Designing a nanobody against a Penicillium Cyanovirin-N domain

How can a binder hold a surface where charged and polar side chains lie among aromatic and aliphatic ones? Covering nonpolar groups is usually favorable, but polar groups taken out of water need new partners. The target posing this problem is a Cyanovirin-N domain-containing protein from Penicillium, possibly just one domain of it.

Target sequence: MNGTKDLRIQETPWGETILSGQCRYNNNEWDYTYSEMSLDGCLGDEHGNFIWGGHDFTRRARPGSIRFAYEQQTREPILRAELEGDFRGDFSGRDVNLKERIANRGGHLQL

Starting nanobody: QWQLVESGGGLVQAGGSLRLSCTASGFTFPISYMGWYRQTAGNEREWVAFIHIDGPPNYADSVKGRFTISRDNAKNTVYLQMNSLKPEDTAVYYCAAFVMGPPESNDYWGQGTPVTVSS

In silico complex, binder last:
Amino acid sequence: MNGTKDLRIQETPWGETILSGQCRYNNNEWDYTYSEMSLDGCLGDEHGNFIWGGHDFTRRARPGSIRFAYEQQTREPILRAELEGDFRGDFSGRDVNLKERIANRGGHLQL
Amino acid sequence: QWQLVESGGGLVQAGGSLRLSCTASGFTFPISYMGWYRQTAGNEREWVAFIHIDGPPNYADSVKGRFTISRDNAKNTVYLQMNSLKPEDTAVYYCAAFVMGPPESNDYWGQGTPVTVSS
């Protein structure tokens, strides 16, 4: 994700997953500003799979299973969770590359 | 060093009201959410209400309709108006701040202010 560093996730007590990091906001390569966005505003769970344009994926994830990491080889920002499918208790490990839809736009993490 | 200072706790009869306040200072990152947890003896802390810097509040079901959270961003202060108080609202109320920037911490807690609701 171009112009970003120190990306991470945090869960709120009411069940939202927040992406945050430092975003470059102009042509000056050392000028960074803080930005955050709710991933539950843009990611859902459809049949146990991440879906862009959905919402509220966090409440469909196994508690404690939501993780963020940079992929070792590509350095891409990967979100992982165990998502519940069509049957109660049917959790499967899934990942999604946040770079697919999220970008730094003028210092802001946005779709 | 950061600081969260609560005030407004005390003893009140059931059906009464209290207003808690908390002022934040010394934070170097924006405070995304400010709000309140509470804790009764022998139990884990439970969240009560939180409000985003842009104003959307979140309330626990047990207080919804009775408690109102508000925030004065110019003063870095959050308020909890507690109405129609019940004995089960008796707890130590902790101010909390969610700061999403630092890698080592995602919430910060005050020292707490006791609230006792007598029947």

All structures and binding outcomes here are computed predictions, not laboratory measurements. Residues are numbered sequentially along each chain, not by an antibody scheme. Each candidate edits the current lead, the best binder so far, and its edits carry forward only if it becomes the lead.

1. Could p.Pro103Thr cost the binder some of its grip on the target? Yes, the predicted grip loosens. Proline may usefully stiffen CDR3, the third binding loop, but neither design has a reliable placement on the target to support that idea.

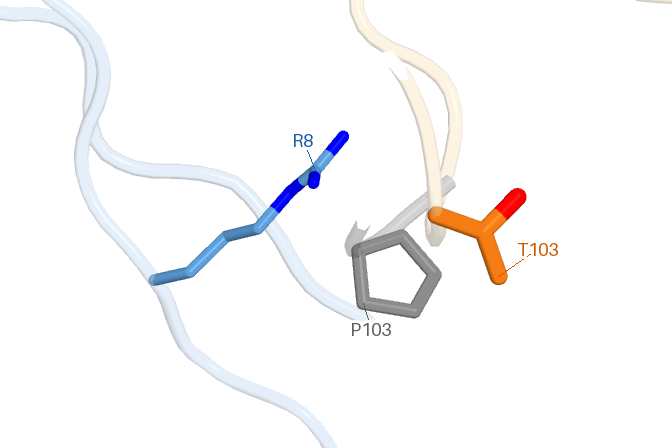
The p.Pro103Thr edit with target Arg8, showing the old side chain in gray, the new in orange and the target in blue. Here and below, any dashes link polar atoms that lie close in one sampled model; the text follows the consensus of the predictions, so the two can differ.

2. Assume p.Phe98Ser/p.Met100Gln is introduced. Is binding predicted to drop? Yes, it is. Two hydrophobic CDR3 side chains turn polar, perhaps leaving less surface worth burying. Both poses are uncertain, and neither edit can be singled out.

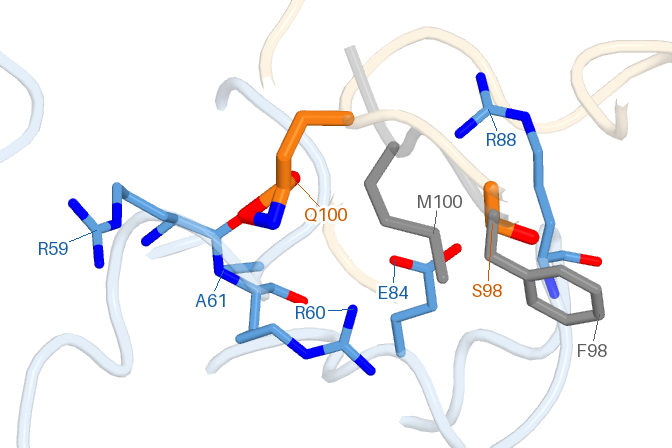
The p.Phe98Ser/p.Met100Gln edits with target Arg59, Arg60, Glu84 and Arg88, the old binder overlaid on the new pose.

3. Is the p.Asn58Tyr candidate worse at binding than the current lead? No, it is predicted to be about equivalent, and is not kept. An aromatic ring at this CDR2 position leaves the pose unresolved.

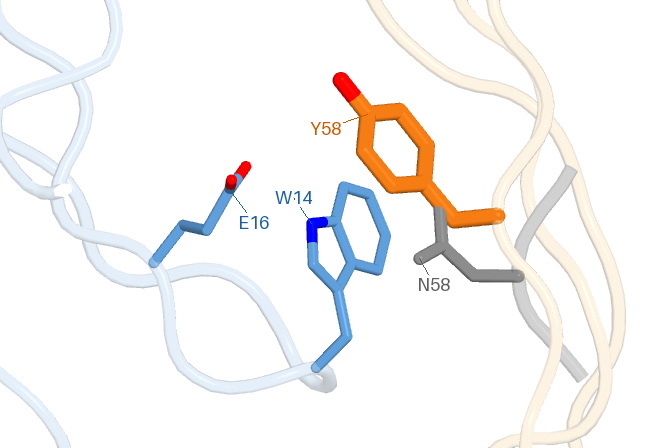
The p.Asn58Tyr edit with target Trp14 and Glu16.

4. Could p.Tyr33Leu weaken the binder's hold? Yes, the modelled hold weakens. This CDR1 position stays hydrophobic but loses its ring and hydroxyl. Without a dependable pose, contacts cannot show which loss matters.

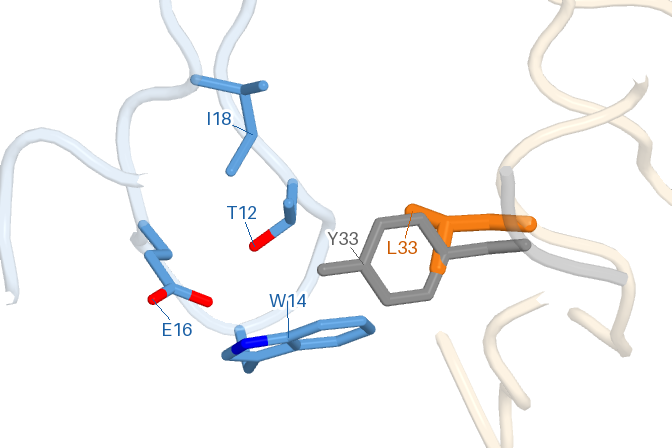
The p.Tyr33Leu edit with target Thr12, Trp14, Glu16 and Ile18.

5. Suppose p.Tyr33Arg is made. Is binding expected to fall? Yes, it is predicted to fall. Again there are no trustworthy contacts, but with both leucine and a positive charge falling short, tyrosine's shape may matter.

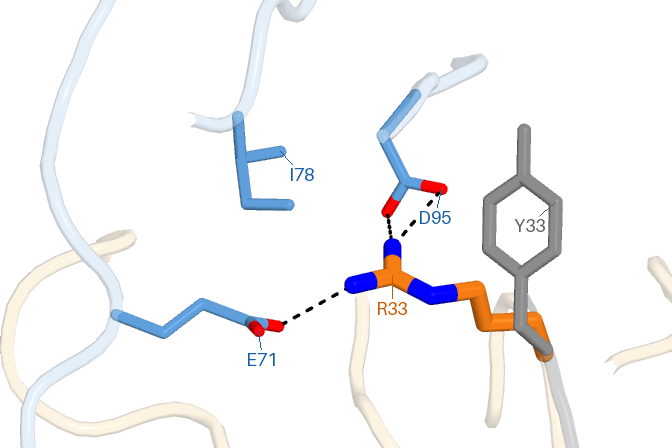
The p.Tyr33Arg edit with target Glu71, Ile78 and Asp95, the old binder overlaid on the new pose.

6. Does p.Gly101Trp bind worse than the current lead? No, it is predicted to bind better and becomes the lead. A credible pose emerges, with the new CDR3 tryptophan against target Gln22 and Tyr34. Glycine has no side chain, so the edit probably supplies packing surface and may also restrain the loop.

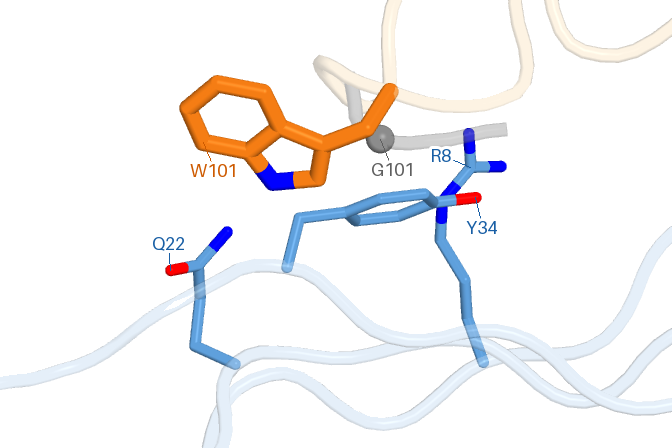
The p.Gly101Trp edit with target Arg8, Gln22 and Tyr34.

7. Could p.Ser32Leu/p.Ser105Asp cost some grip? No, the predicted grip stays much as before, and the lead stands. In CDR1, Ser32's hydrogen bond to target Glu36 gives way to a glancing leucine contact, suggesting that this bond is dispensable. Position 105 in CDR3 has no lasting target contact either way.

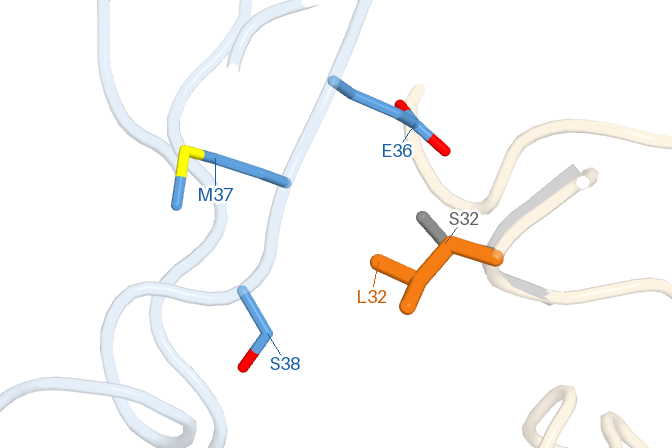
The p.Ser32Leu edit with target Glu36, Met37 and Ser38, the old binder overlaid on the new pose.

8. Assume p.Tyr33Asn is introduced. Is binding predicted to drop? Yes, sharply. The binder's Tyr33 rests against target Trp14, and with asparagine the pose becomes uncertain. A small amide probably cannot replace contact between aromatic rings, a reading that also fits the leucine and arginine results.

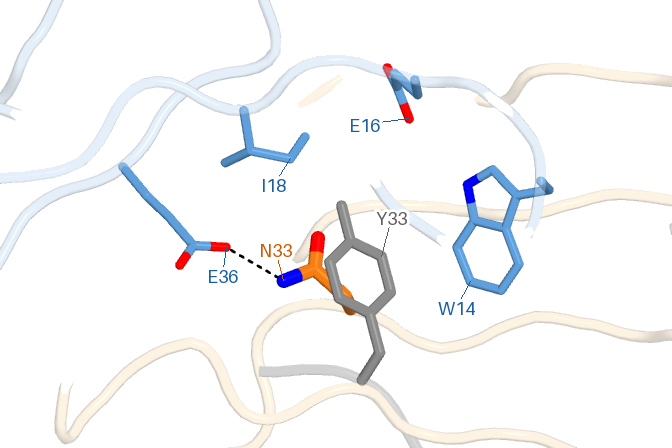
The p.Tyr33Asn edit with target Trp14, Glu16, Ile18 and Glu36.

9. Is p.Met100His a poorer binder than the current lead? Yes, it is predicted to be poorer. The binder's Met100 lies against target Gln10 and makes a backbone hydrogen bond to target Arg8, whereas histidine yields no reliable pose. Its rigid, polar ring may fit these strands less well than an aliphatic chain.

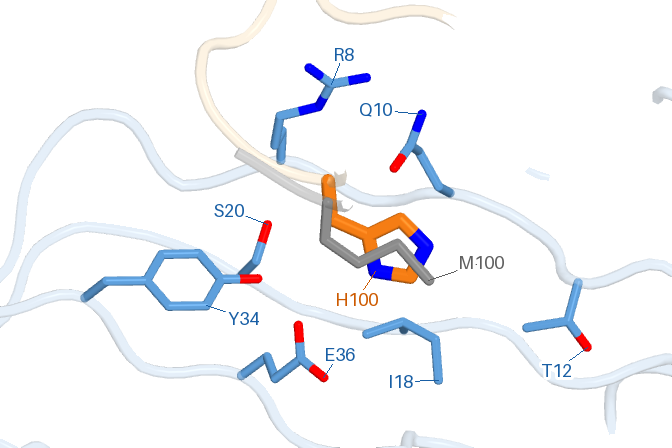
The p.Met100His edit with target Arg8, Gln10, Ile18 and Ser20.

10. Could p.Asn58Lys/p.Phe98Leu loosen the grip? No, the modelled grip tightens, and both edits carry forward. Lys58 loses asparagine's hydrogen bond to target Trp14 but still lies against it. Leu98 keeps phenylalanine's contact with target Pro13 and adds Trp14.

Nearby, the backbone bond from binder Met100 moves from target Arg8 to Ser20, while binder Trp101 gains packing with target Arg8 and a hydrogen bond to the backbone of target Asp6. CDR3 may be seating better, though neither edit can claim the gain alone.

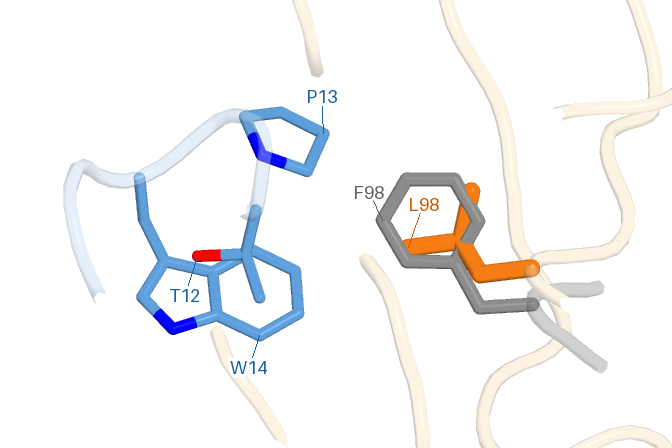
The p.Phe98Leu edit with target Thr12, Pro13 and Trp14.

11. Suppose p.Lys58Gly/p.Trp101Arg is made. Is binding expected to fall? Yes, the predicted fall is large. In the lead, Lys58 touches target Trp14, and Trp101 spreads over target Asp6, Arg8, Ser20, Gly21, Gln22 and Tyr34. The candidate cannot be placed with confidence. Glycine removes packing surface and arginine may be repelled by target Arg8, so either edit could be responsible.

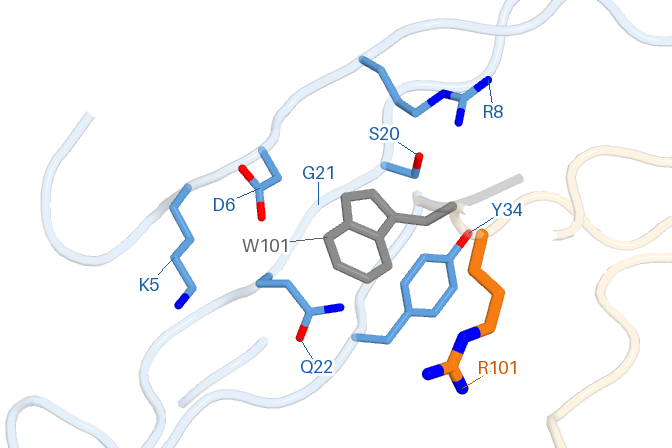
The p.Trp101Arg edit with target Asp6, Arg8, Gln22 and Tyr34.

12. Does p.Pro56Thr/p.Met100Leu bind worse than the current lead? No, it is computed to bind better and takes over as lead. Leu100 retains methionine's packing with target Gln10 and Ile18 and its backbone bond to target Ser20, adding one to target Arg8. Binder Trp101 gives up its bond to target Asp6 and its packing with Arg8.

Leucine, less flexible than methionine, may cover this patch at a smaller cost in freedom. Position 56 in CDR2 makes no steady contact before or after, but could contribute indirectly.

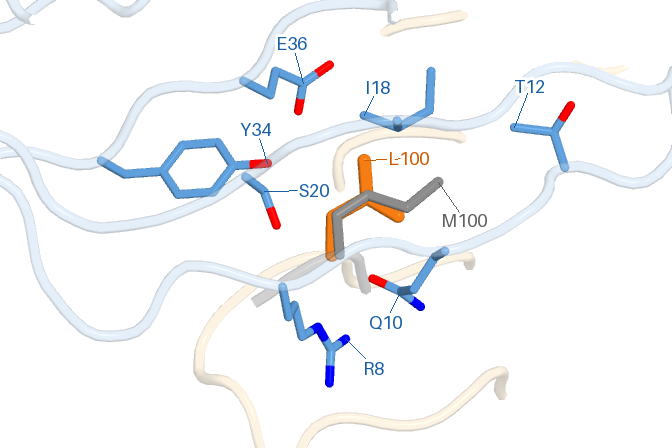
The p.Met100Leu edit with target Arg8, Gln10, Ile18 and Ser20.

13. Could p.Phe50Leu/p.Val99Thr weaken the hold? Yes, the predicted hold weakens. Leu50 in CDR2 still meets target Pro13 and Trp14, and position 99 in CDR3 still only grazes target Arg8 and Gln10. However, binder Tyr37 and Leu98 lose their packing with target Pro13, while binder Ser105 gains a hydrogen bond to target Arg8. Phenylalanine may help organize the cluster around that proline, although its effect is not isolated.

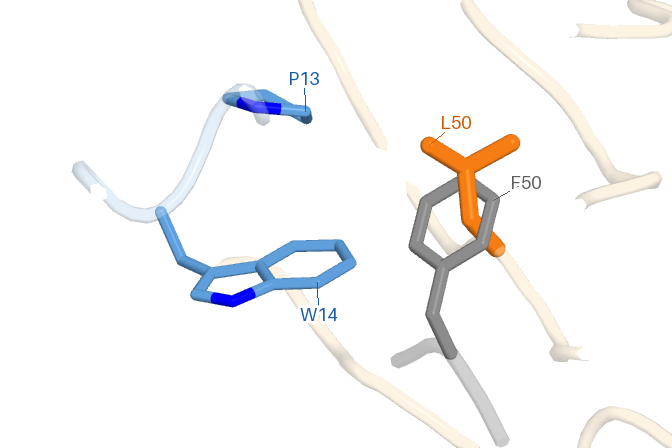
The p.Phe50Leu edit with target Pro13 and Trp14.

14. Assume p.Lys58Thr/p.Val99Ser is introduced. Is binding predicted to drop? Yes, it is. Thr58 still touches target Trp14 but lacks the salt bridge that lysine makes to target Glu16 in this lead. Ser99 only brushes target Gln10. Backbone bonds from binder Leu100 to target Ser20 and from binder Pro103 to target Arg8 disappear, though Pro103 now leans on that arginine. Lost charge pairing or a shifted CDR3 could explain the drop.

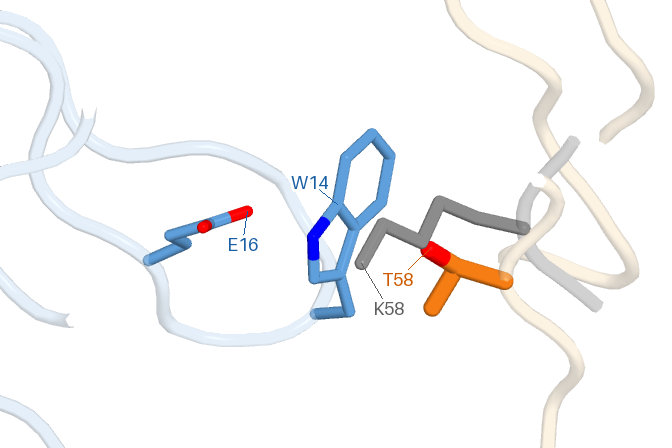
The p.Lys58Thr edit with target Trp14 and Glu16.

15. Is p.Trp101Thr a poorer binder than the current lead? No, it is predicted to be roughly equal, so tryptophan stays. Threonine keeps contact with target Tyr34 but not Gly21 or Gln22, while binder Pro102 now meets target Arg8, Gly21 and Tyr34. The neighbor appears to compensate, suggesting that a large ring is not essential here.

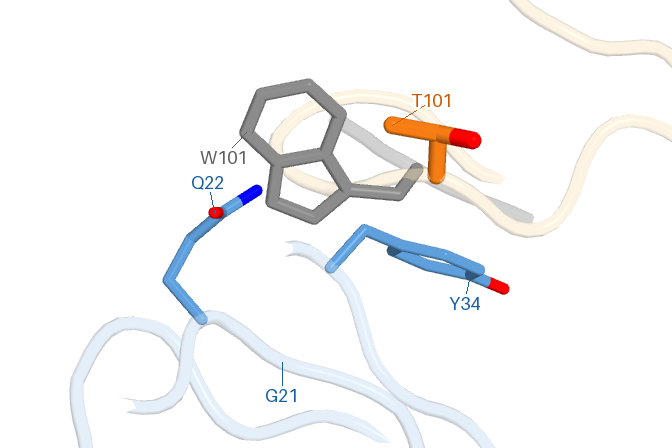
The p.Trp101Thr edit with target Gly21, Gln22 and Tyr34.

16. Could p.Glu104Ser cost some grip? No, the computed grip tightens, and this candidate becomes the lead. Glu104 in CDR3 only skims target Arg8 despite their opposite charges, and serine has no steady contact. Binder Val99 gains a backbone bond to target Gln10, Leu100 loses its bond to target Ser20, and Pro103 trades its backbone bond to target Arg8 for packing. These mixed changes do not clearly explain the gain.

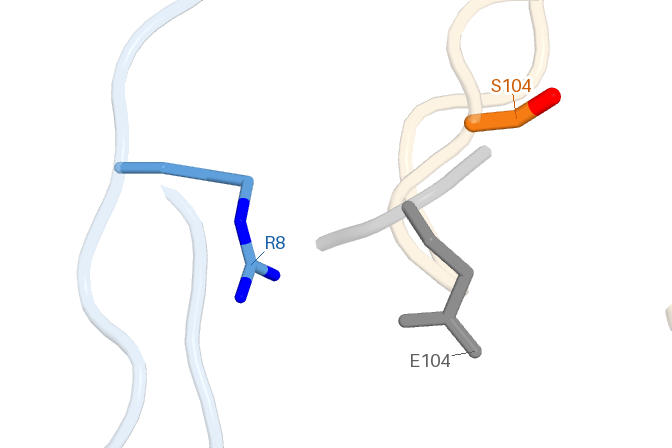
The p.Glu104Ser edit with target Arg8.

17. Suppose p.Lys58Val/p.Leu100Asp is made. Is binding expected to fall? Yes, it is predicted to fall steeply. Valine preserves the contact with target Trp14. Asp100 makes a backbone bond to target Arg8 but loses leucine's packing with target Gln10 and Ile18. A charge on this partly nonpolar patch is a plausible cause, though losing lysine may contribute.

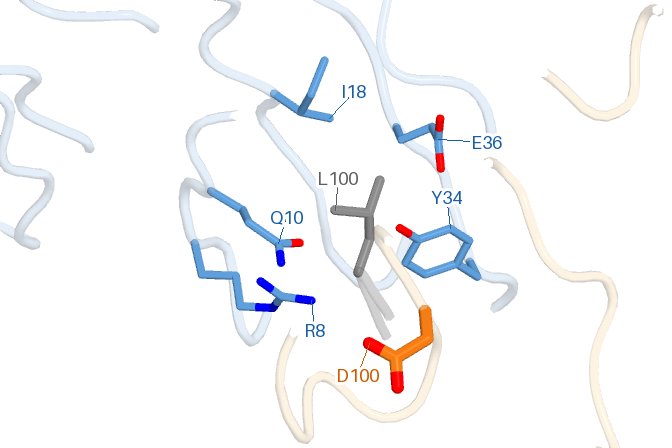
The p.Leu100Asp edit with target Arg8, Gln10, Ile18 and Glu36.

18. Does p.Val99Asn/p.Trp101Val bind worse than the current lead? Yes, it is predicted to bind worse. Position 99's backbone bond moves from target Gln10 to Arg8. Val101 keeps target Tyr34 and adds a backbone bond to Arg8, but loses Gln22. Binder Leu100 gains backbone bonds to target Ser20 and Tyr34, binder Pro102 meets target Asp6, and binder Pro103 stops packing with target Arg8. The added bonds apparently fail to offset lost packing or the cost of a polar residue at 99.

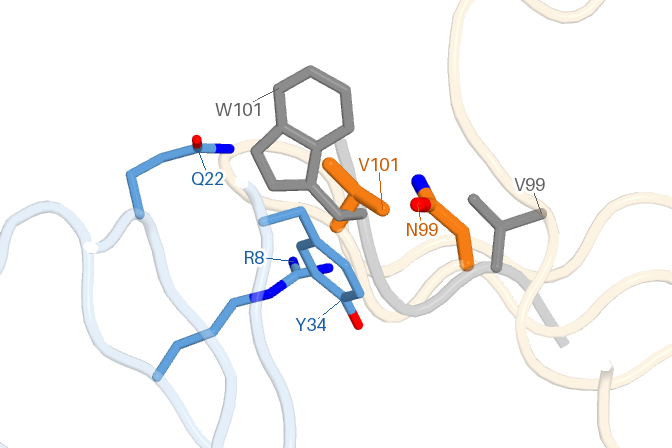
The p.Val99Asn/p.Trp101Val edits with target Arg8, Gln22 and Tyr34.

The best design overall is candidate 16, carrying p.Pro56Thr/p.Asn58Lys/p.Phe98Leu/p.Met100Leu/p.Gly101Trp/p.Glu104Ser. It is predicted to bind far better than the start, with moderate confidence in its interface.

Final sequence: QWQLVESGGGLVQAGGSLRLSCTASGFTFPISYMGWYRQTAGNEREWVAFIHIDGTPKYADSVKGRFTISRDNAKNTVYLQMNSLKPEDTAVYYCAALVLWPPSSNDYWGQGTPVTVSS

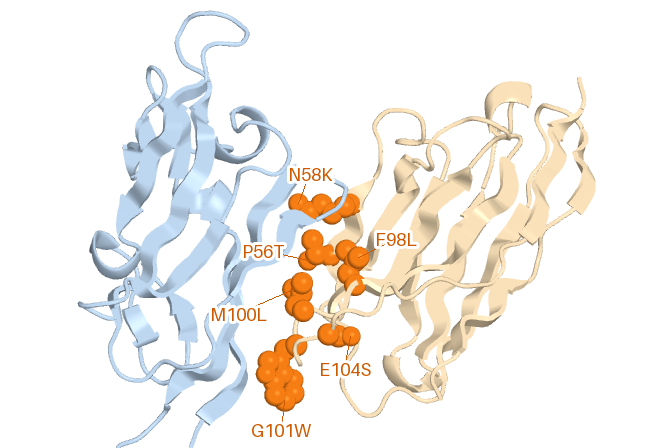
The final complex, with the target pale blue, the binder pale orange and side chains that differ from the start as orange spheres.

What does this target want from a binder? Around its Pro13 and Trp14 loop, the predictions favor an aromatic cradle of binder Tyr33, Phe50 and framework Tyr37 and Trp47, with the clearest evidence for Tyr33. They also favor binder Lys58 and Leu98, though that support comes from paired edits.

Along the strands, they favor an aliphatic side chain at binder position 100 against target Gln10 and Ile18, and one at 101 that reaches target Tyr34, where tryptophan and threonine fare alike. Binder His52 hydrogen-bonds to target Glu36, Val99 makes a backbone bond to target Gln10, and Pro103 rests on target Arg8, with serine preferred to glutamate at 104.

The predictions argue against removing the binder's ring at 33 or proline at 103, putting polar or charged residues at 100, leaving glycine at 101 and, less certainly, using arginine at 101 or polar side chains at 99.